# Nanobody Contacts with an ABM Domain-Containing Protein

## The starting complex

The starting design was a 113-residue nanobody set against the helices and a strand of an ABM domain-containing protein. No binding was measured; every structure and effect described here came from prediction.

Target: MAKAYLQITLKINAPEREAATKVYTAYKEPFLSGISGAVSKELLVRDEDVQVLHGFTSEADAKAYLESDLFTNDVVVGLKDLLQAEPEIRIYSTF

Starting nanobody: DVQLQASGGGSVQAGGSLRLSCVASQNIGRFVPLGWYRQVPGSQRERVALIVFDLIDYAGSVEGRFTISRDNAKNSIYLQMNNLKPEDSAVYYCRAKGGTTYWGQGTQVTVSS

Computed backbone of the complex, before any changes:
């Protein structure tokens, strides 16, 4: 059961959406199996942006993920040339 | 290979302020998590402040007193430390986590009562 959520919101124009989805798909299972505290990962889509919604067992685990090799070496590298703006990051605790 | 040069440490009285600077030898990119850590002898380095894109996070012990910032044009990150306490005394290290973790050499902060 997730006790924290990490939201990473990305402005990605329509021509780049397929490439961004491939990055999400490529790293979903490595996230769920390899990142401490990871419990869920979803890609949310609307016309204006997309959001990767990550569930964690703790807020500390969410913060640690942002410094992980998976995030910094793989996810960020795969997305950086697709972004129209700096990502928006929010961390929430569940009530 | 990126080198980080930290500076700005020194001795101050409790309640005082210091500003730490960390200059990178080359552009470290806007997508690299940056932070400040500190270490007291005999202990592990602890994270004091983190900046990842628009997310800024502080250790509870320094929240409200310390401010991390970055200046991409100068390849620099900063730590403004206000209302310093004796327990803030430590060696402070800047850190950049890209493909490789890069550490500065550290700068000593000493706060006397």
């Amino acid at each position: 059961m997730a006790k924290a959520y990490l939201q990473i919101t990305l402005k990605i124009n329509a021509p780049e959406r397929e490439a961004a989805t491939k990055v999400y798909t490529a790293y979903k299972e490595p996230f769920l199996s390899g990142i401490s505290g990871a419990v869920s990962k979803e890609l949310l889509v609307r016309d204006e942006d997309v959001q990767v919604l990550h569930g964690f067992t703790s807020e500390a685990d969410a913060k640690a993920y942002l410094e992980s090799d998976l995030f910094t070496n793989d996810v960020v590298v795969g997305l950086k040339d697709l972004l129209q703006a700096e990502p928006e990051i929010r961390i929430y605790s569940t009530f | 290979d990126v080198q980080l040069q930290a500076s700005g440490g020194g001795s101050v009285q409790a309640g005082g302020s210091l500003r730490l600077s960390c200059v990178a030898s080359q552009n470290i990119g806007r997508f690299v998590p940056l932070g400040w850590y500190r270490q007291v002898p005999g202990s592990q380095r602890e994270r004091v402040a983190l900046i990842v894109f628009d997310l800024i996070d502080y250790a509870g012990s320094v929240e409200g007193r310390f401010t991390i910032s970055r200046d991409n044009a100068k390849n620099s990150i900063y730590l403004q430390m206000n209302n310093l306490k004796p327990e803030d005394s430590a060696v402070y290290y800047c850190r950049a986590k890209g493909g490789t973790t890069y550490w500065g050499q550290g700068t000593q902060v000493t706060v006397s009562s």

Residues were numbered sequentially, not by an antibody scheme. The nanobody's CDR2 loop lay along target Glu86 to Arg90. Its Tyr37, Arg47, Leu50 and Arg95 surrounded target Glu67, while its Asp57 and Lys97 paired with target Lys63 and Asp69, respectively. Each step mutated the best nanobody so far, called the template.

## CDR2 and its CDR3 companions

Step 1 made p.Asp54Leu + p.Gly98Leu. In CDR2, Asp54 had sat against the target's like-charged Glu88, hydrogen-bonded to the Ile89 backbone and formed a salt bridge with Arg90. Gly98, in CDR3, had grazed target Thr72 and Asn73. Predicted affinity decreased sharply. No reliable pose emerged, and either leucine could have been responsible.

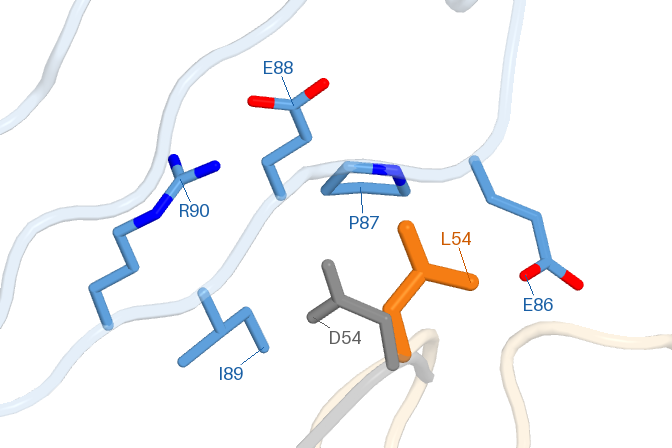
The p.Asp54Leu site near target Glu88, Ile89 and Arg90, with the old side chain gray, the new one orange and target residues blue. These views use one predicted model apiece and draw its polar contacts as dashes; some don't hold up in repeat predictions, and the text doesn't count them.

Step 2, p.Leu50Asp + p.Asp54Gln, replaced the leucine resting on target Glu67 and the aspartate on the strand. The calculation strongly disfavored the pair. The pose was uncertain, although a new carboxylate beside Glu67 could plausibly have been repelled.

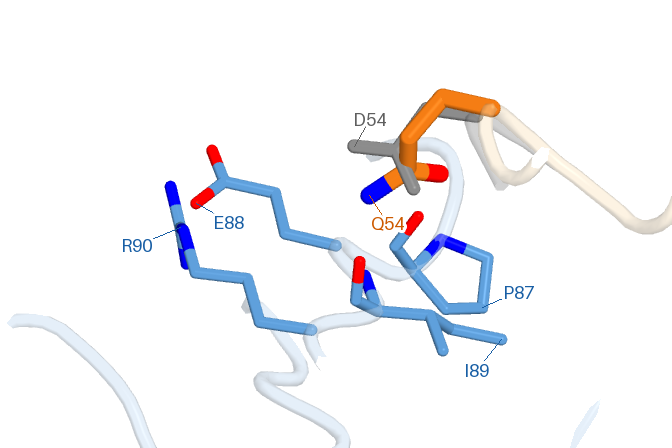
The p.Asp54Gln site beside target Glu88, Ile89 and Arg90.

In step 3, p.Phe53Tyr added a hydroxyl to the CDR2 ring lying against target Glu86, Pro87 and Ile89. Predicted affinity was lower. Tyrosine kept the same partners, so the contacts did not explain the loss.

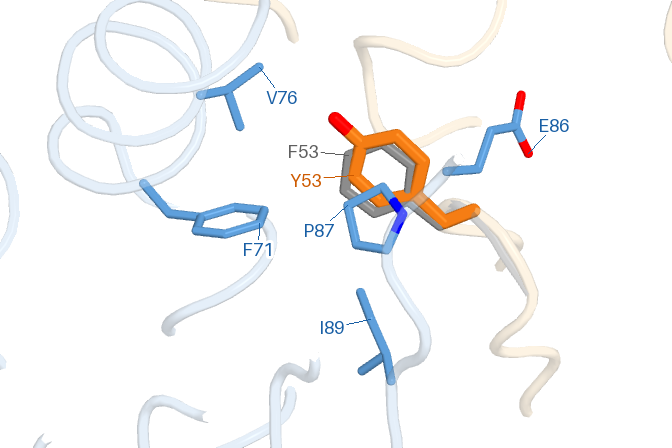
The p.Phe53Tyr site among target Phe71, Val76, Pro87 and Ile89.

Step 4 introduced p.Gly98Ser at the glycine skimming target Thr72 and Asn73. Predicted affinity was essentially unchanged. Serine found no lasting partner; elsewhere, binder Lys97 gained target Glu67 and binder Val52 lost Ile89.

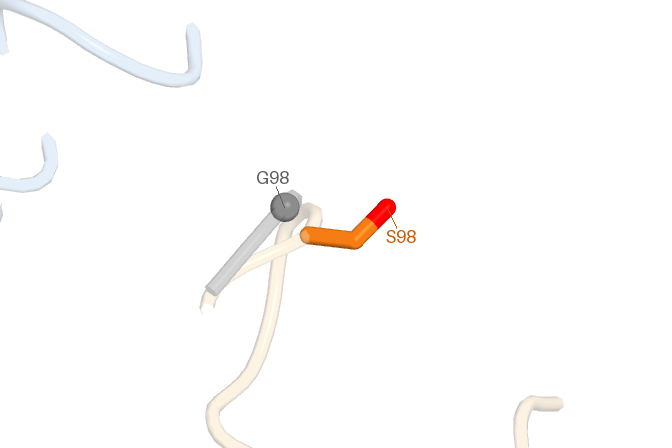
The p.Gly98Ser site, with no target residue near enough to draw.

Step 5 changed only the aspartate facing target Glu88, Ile89 and Arg90, through p.Asp54Ile. This was predicted to destabilize the complex severely. No dependable pose remained. A branched hydrocarbon may have suited neither the charged surroundings nor the shape of the loop.

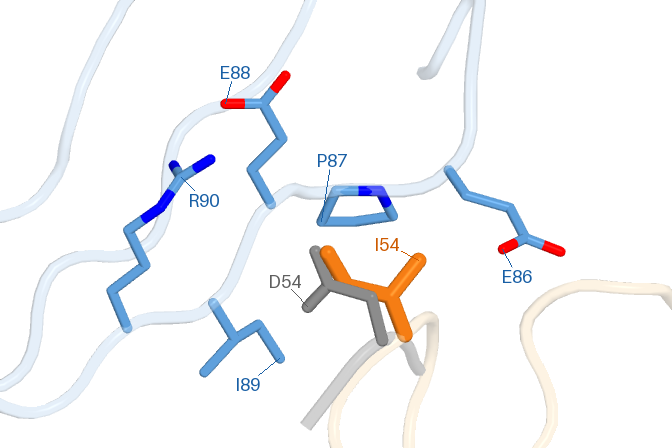
The p.Asp54Ile site near target Glu88, Ile89 and Arg90.

Step 6, p.Phe53Trp + p.Asp54Lys, altered both CDR2 residues that covered target Glu86 to Arg90. The pair was computed to be neutral. Tryptophan additionally reached target Ile8 and Phe71, whereas lysine gave up the strand contacts and leaned on Glu86. Wider ring packing may have offset the lost polar bonds.

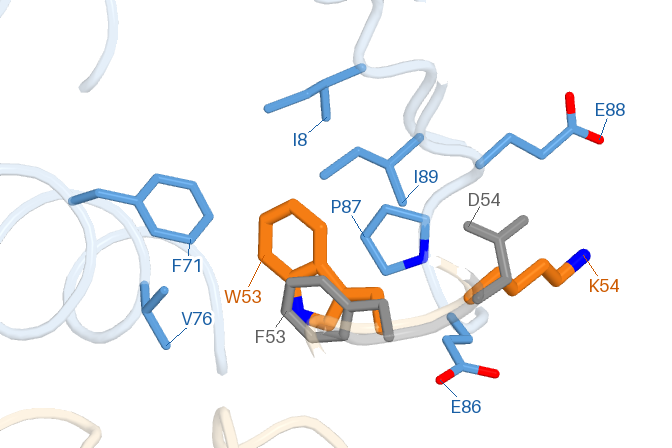
The p.Phe53Trp + p.Asp54Lys sites near target Ile8, Phe71, Glu86 and Ile89.

Step 7 combined p.Leu50Val + p.Asp54Pro, shortening the side chain on target Glu67 and replacing the partner of Arg90. Predicted affinity was far lower, and the nanobody could not be placed reliably. Proline lacks an amide hydrogen and restricts the backbone, so it may have disturbed CDR2, though valine could also have contributed.

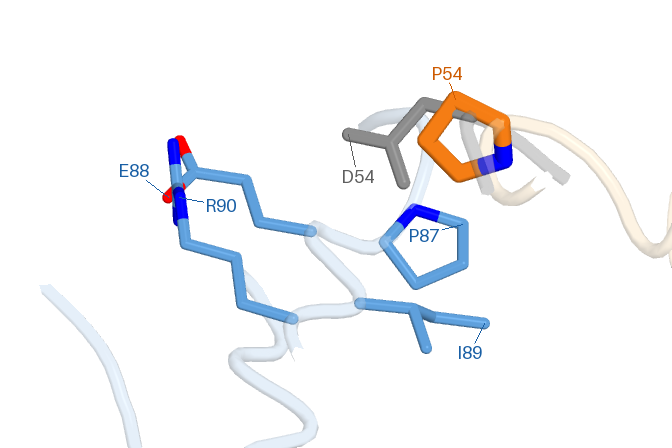
The p.Asp54Pro site beside target Pro87 to Arg90.

Step 8, p.Phe53Tyr + p.Asp54Gly, returned to the residues spanning target Glu86 to Arg90. The calculation showed no clear preference. Tyrosine retained the ring's partners, glycine merely brushed target Glu86, and binder Arg70 gained a salt bridge to that glutamate. Since tyrosine alone had been disfavored, glycine may have compensated by letting the loop resettle.

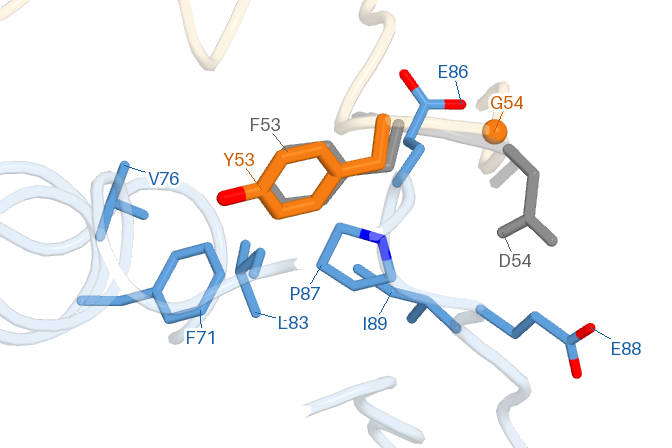
The p.Phe53Tyr + p.Asp54Gly sites near target Glu86, Pro87 and Ile89.

Step 9 made p.Leu55Arg + p.Gly98Arg. Leu55, in CDR2, had rested on target Ile89, and Gly98 had lightly touched Thr72 and Asn73. The pair was computed to be highly unfavorable, with no trustworthy pose. A charge against nonpolar Ile89 was one possible cause, and bulk at binder position 98 another. The starting design remained the template.

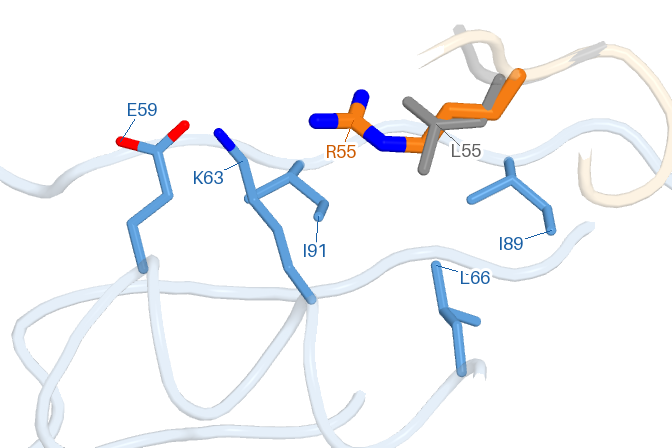
The p.Leu55Arg site near target Lys63, Leu66, Ile89 and Ile91.

## CDR3 and CDR1 at the helical face

In step 10, p.Gly99Tyr put a ring on a CDR3 residue that had only grazed target Asn73. Predicted affinity increased, and the variant became the template. Tyr99 lay against Asn73 and made a backbone hydrogen bond to it, probably securing the loop. Binder Arg30 also gained a salt bridge with target Glu86.

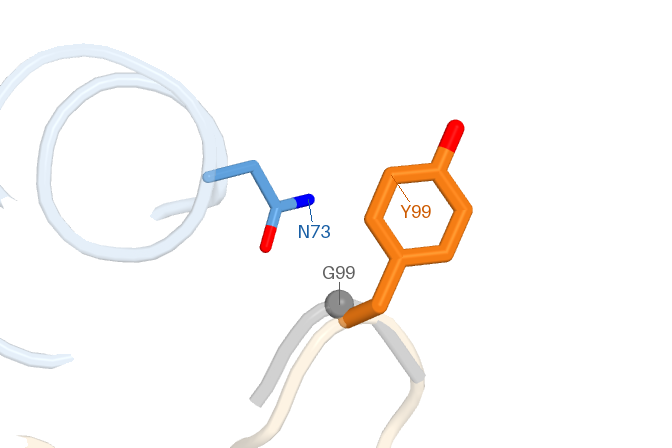
The p.Gly99Tyr site beside target Asn73.

Step 11, p.Tyr99Ile + p.Thr100Asn, changed that partner of target Asn73 and a neighbor with no persistent contact. The calculation disfavored the pair. Isoleucine still touched Asn73 but lacked the backbone hydrogen bond, a possible reason for the decline. Asn100 remained unengaged.

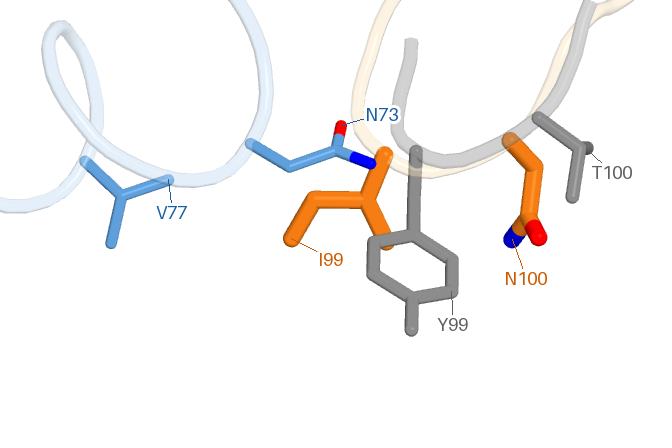
The p.Tyr99Ile + p.Thr100Asn sites near target Asn73 and Val77.

Step 12 applied p.Phe31Ala + p.Tyr99Arg. Phe31, in CDR1, had covered target Val76 and Lys80, while Tyr99 had engaged Asn73. Predicted affinity held about level. Alanine scarcely reached Val76, arginine preserved the backbone bond, and binder Pro33 and Leu55 gained target Glu67 and Ile91, respectively. Neither ring appeared indispensable.

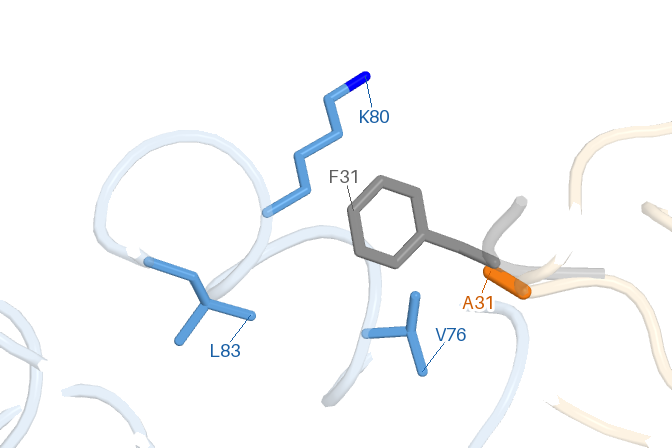
The p.Phe31Ala site near target Val76, Lys80 and Leu83.

Step 13, p.Arg30Ala + p.Pro33Leu, replaced the CDR1 arginine paired with target Glu86 and the proline resting on Thr72. The pair was predicted to stabilize the complex and was carried forward. Ala30 had no stable contact, and Leu33 lay against target Glu67. Binder Phe31 left Val76 and Lys80, while Val32 settled onto target Phe71, Thr72 and Val76. This repacking probably helped, but neither mutation could be credited alone.

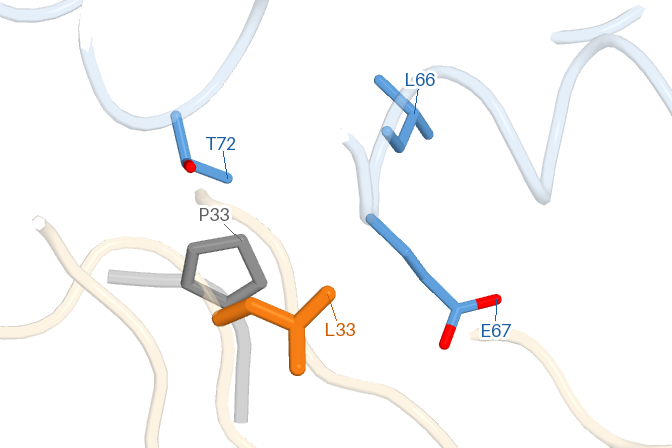
The p.Pro33Leu site near target Leu66, Glu67 and Thr72.

## The strand and the surroundings of Glu67

In step 14, p.Asp54Asn removed the charge from the residue contacting target Glu88, Ile89 and Arg90. The effect was computed to be negligible, and the template was kept. Asparagine lost the salt bridge but retained Glu88 packing and the bond to the Ile89 backbone. Charge therefore seemed dispensable, perhaps because attraction to Arg90 had been balanced by repulsion from Glu88.

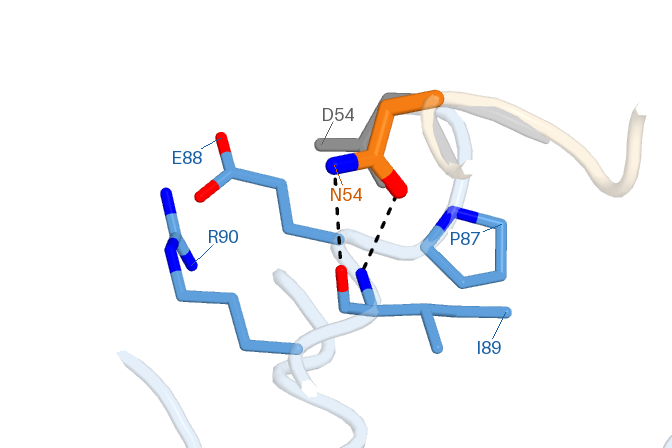
The p.Asp54Asn site beside target Glu88, Ile89 and Arg90.

Step 15, p.Leu33Val + p.Tyr99Ser, shrank the leucine on target Glu67 and the tyrosine, which by then touched Val77 as well as Asn73. Predicted affinity was higher, making this the template. Valine still met Glu67, and serine kept the backbone bond to Asn73 without the ring's packing. The contacts left the gain unexplained, but again suggested that the bond mattered more than the ring.

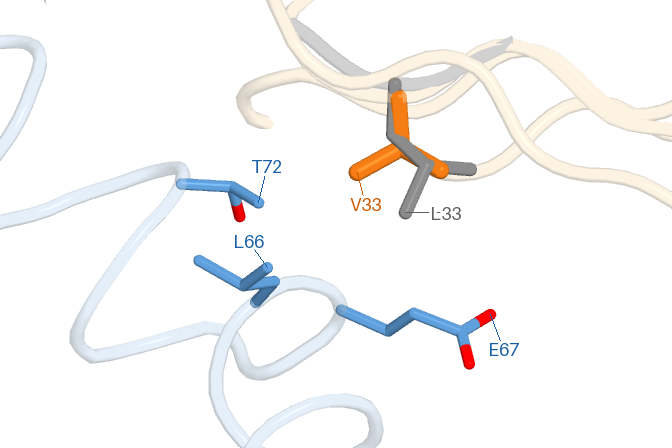
The p.Leu33Val site near target Leu66, Glu67 and Thr72.

Step 16 made p.Val33Ala + p.Lys97Tyr. Both original residues had touched target Glu67; Lys97, in CDR3, had also met Thr72 and formed a salt bridge with Asp69. Predicted affinity decreased steeply. Alanine lost contact, and tyrosine hydrogen-bonded to Glu67 but abandoned Asp69. Binder Arg95 lost its salt bridge to Glu67, and Gly98 its backbone bond to Thr72. One new hydrogen bond apparently could not replace that network.

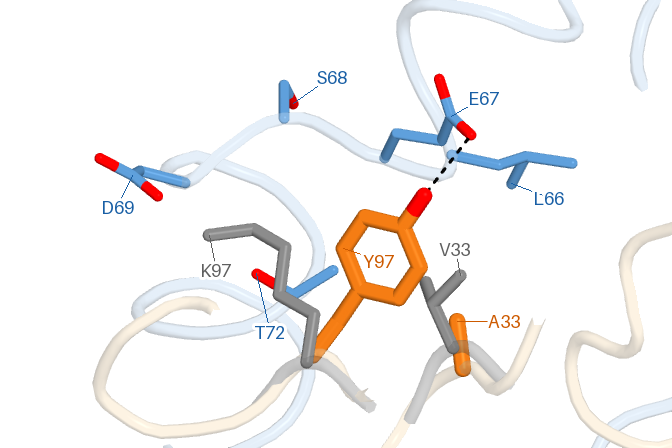
The p.Val33Ala + p.Lys97Tyr sites near target Glu67, Asp69 and Thr72.

Step 17 introduced p.Phe53Ser + p.Leu55Ile. Both original residues had touched target Ile89, and Phe53 had also reached Phe71, Val76, Glu86 and Pro87. The pair was predicted to destabilize the complex greatly, and no credible pose was found. Removing the ring probably uncovered a largely nonpolar patch, although isoleucine's share was unknown.

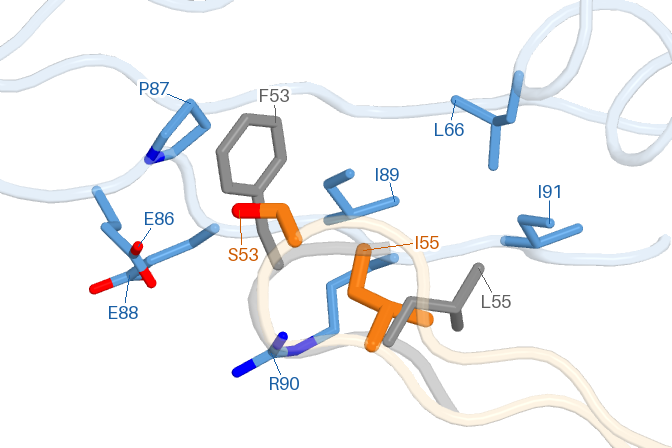
The p.Phe53Ser + p.Leu55Ile variant overlaid on the template's pose, near target Pro87, Ile89 and Ile91.

## The resulting complex

The best design came from step 15 and differed from the start by p.Arg30Ala + p.Pro33Val + p.Gly99Ser. Its predicted affinity was much higher than the starting nanobody's, and its interface was modelled with confidence.

Final nanobody: DVQLQASGGGSVQAGGSLRLSCVASQNIGAFVVLGWYRQVPGSQRERVALIVFDLIDYAGSVEGRFTISRDNAKNSIYLQMNNLKPEDSAVYYCRAKGSTTYWGQGTQVTVSS

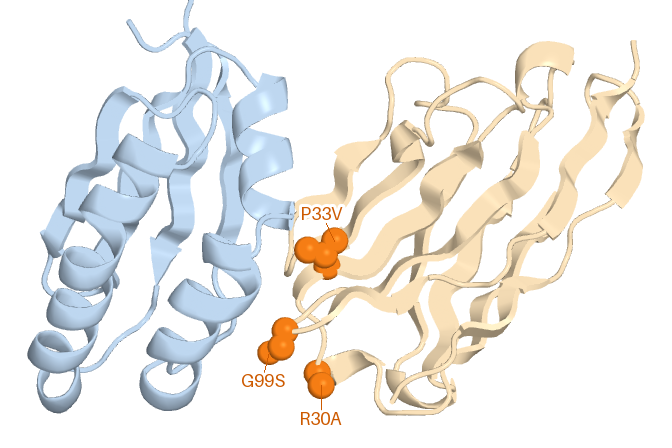
The whole final complex, with the target pale blue, the binder pale orange and side chains differing from the start as orange spheres.

## What the target asks of a binder

The predictions favored nonpolar cover for target Leu66, Phe71, Val76 and Ile89, supplied by binder Val32, Val52, Leu55 and an aromatic ring at 53, where phenylalanine outperformed tyrosine. At binder position 54, aspartate or asparagine could bond to the target strand. Glycine and lysine were tolerated there alongside ring changes, whereas isoleucine was strongly disfavored, as were pairs containing leucine, glutamine or proline.

On the helical face, the favored designs met target Glu67 and Asp69 with binder Arg47, Arg95 and Lys97, supported by Tyr37 and Leu50, and paired Asp57 with target Lys63. The best placed valine at 33 and made backbone hydrogen bonds from positions 98 and 99 to target Thr72 and Asn73, with a small serine sufficing at 99. Replacing Leu50, Leu55 or Lys97, removing the ring at 53, and putting bulk at 98 all looked best avoided, though each was tested only together with another mutation.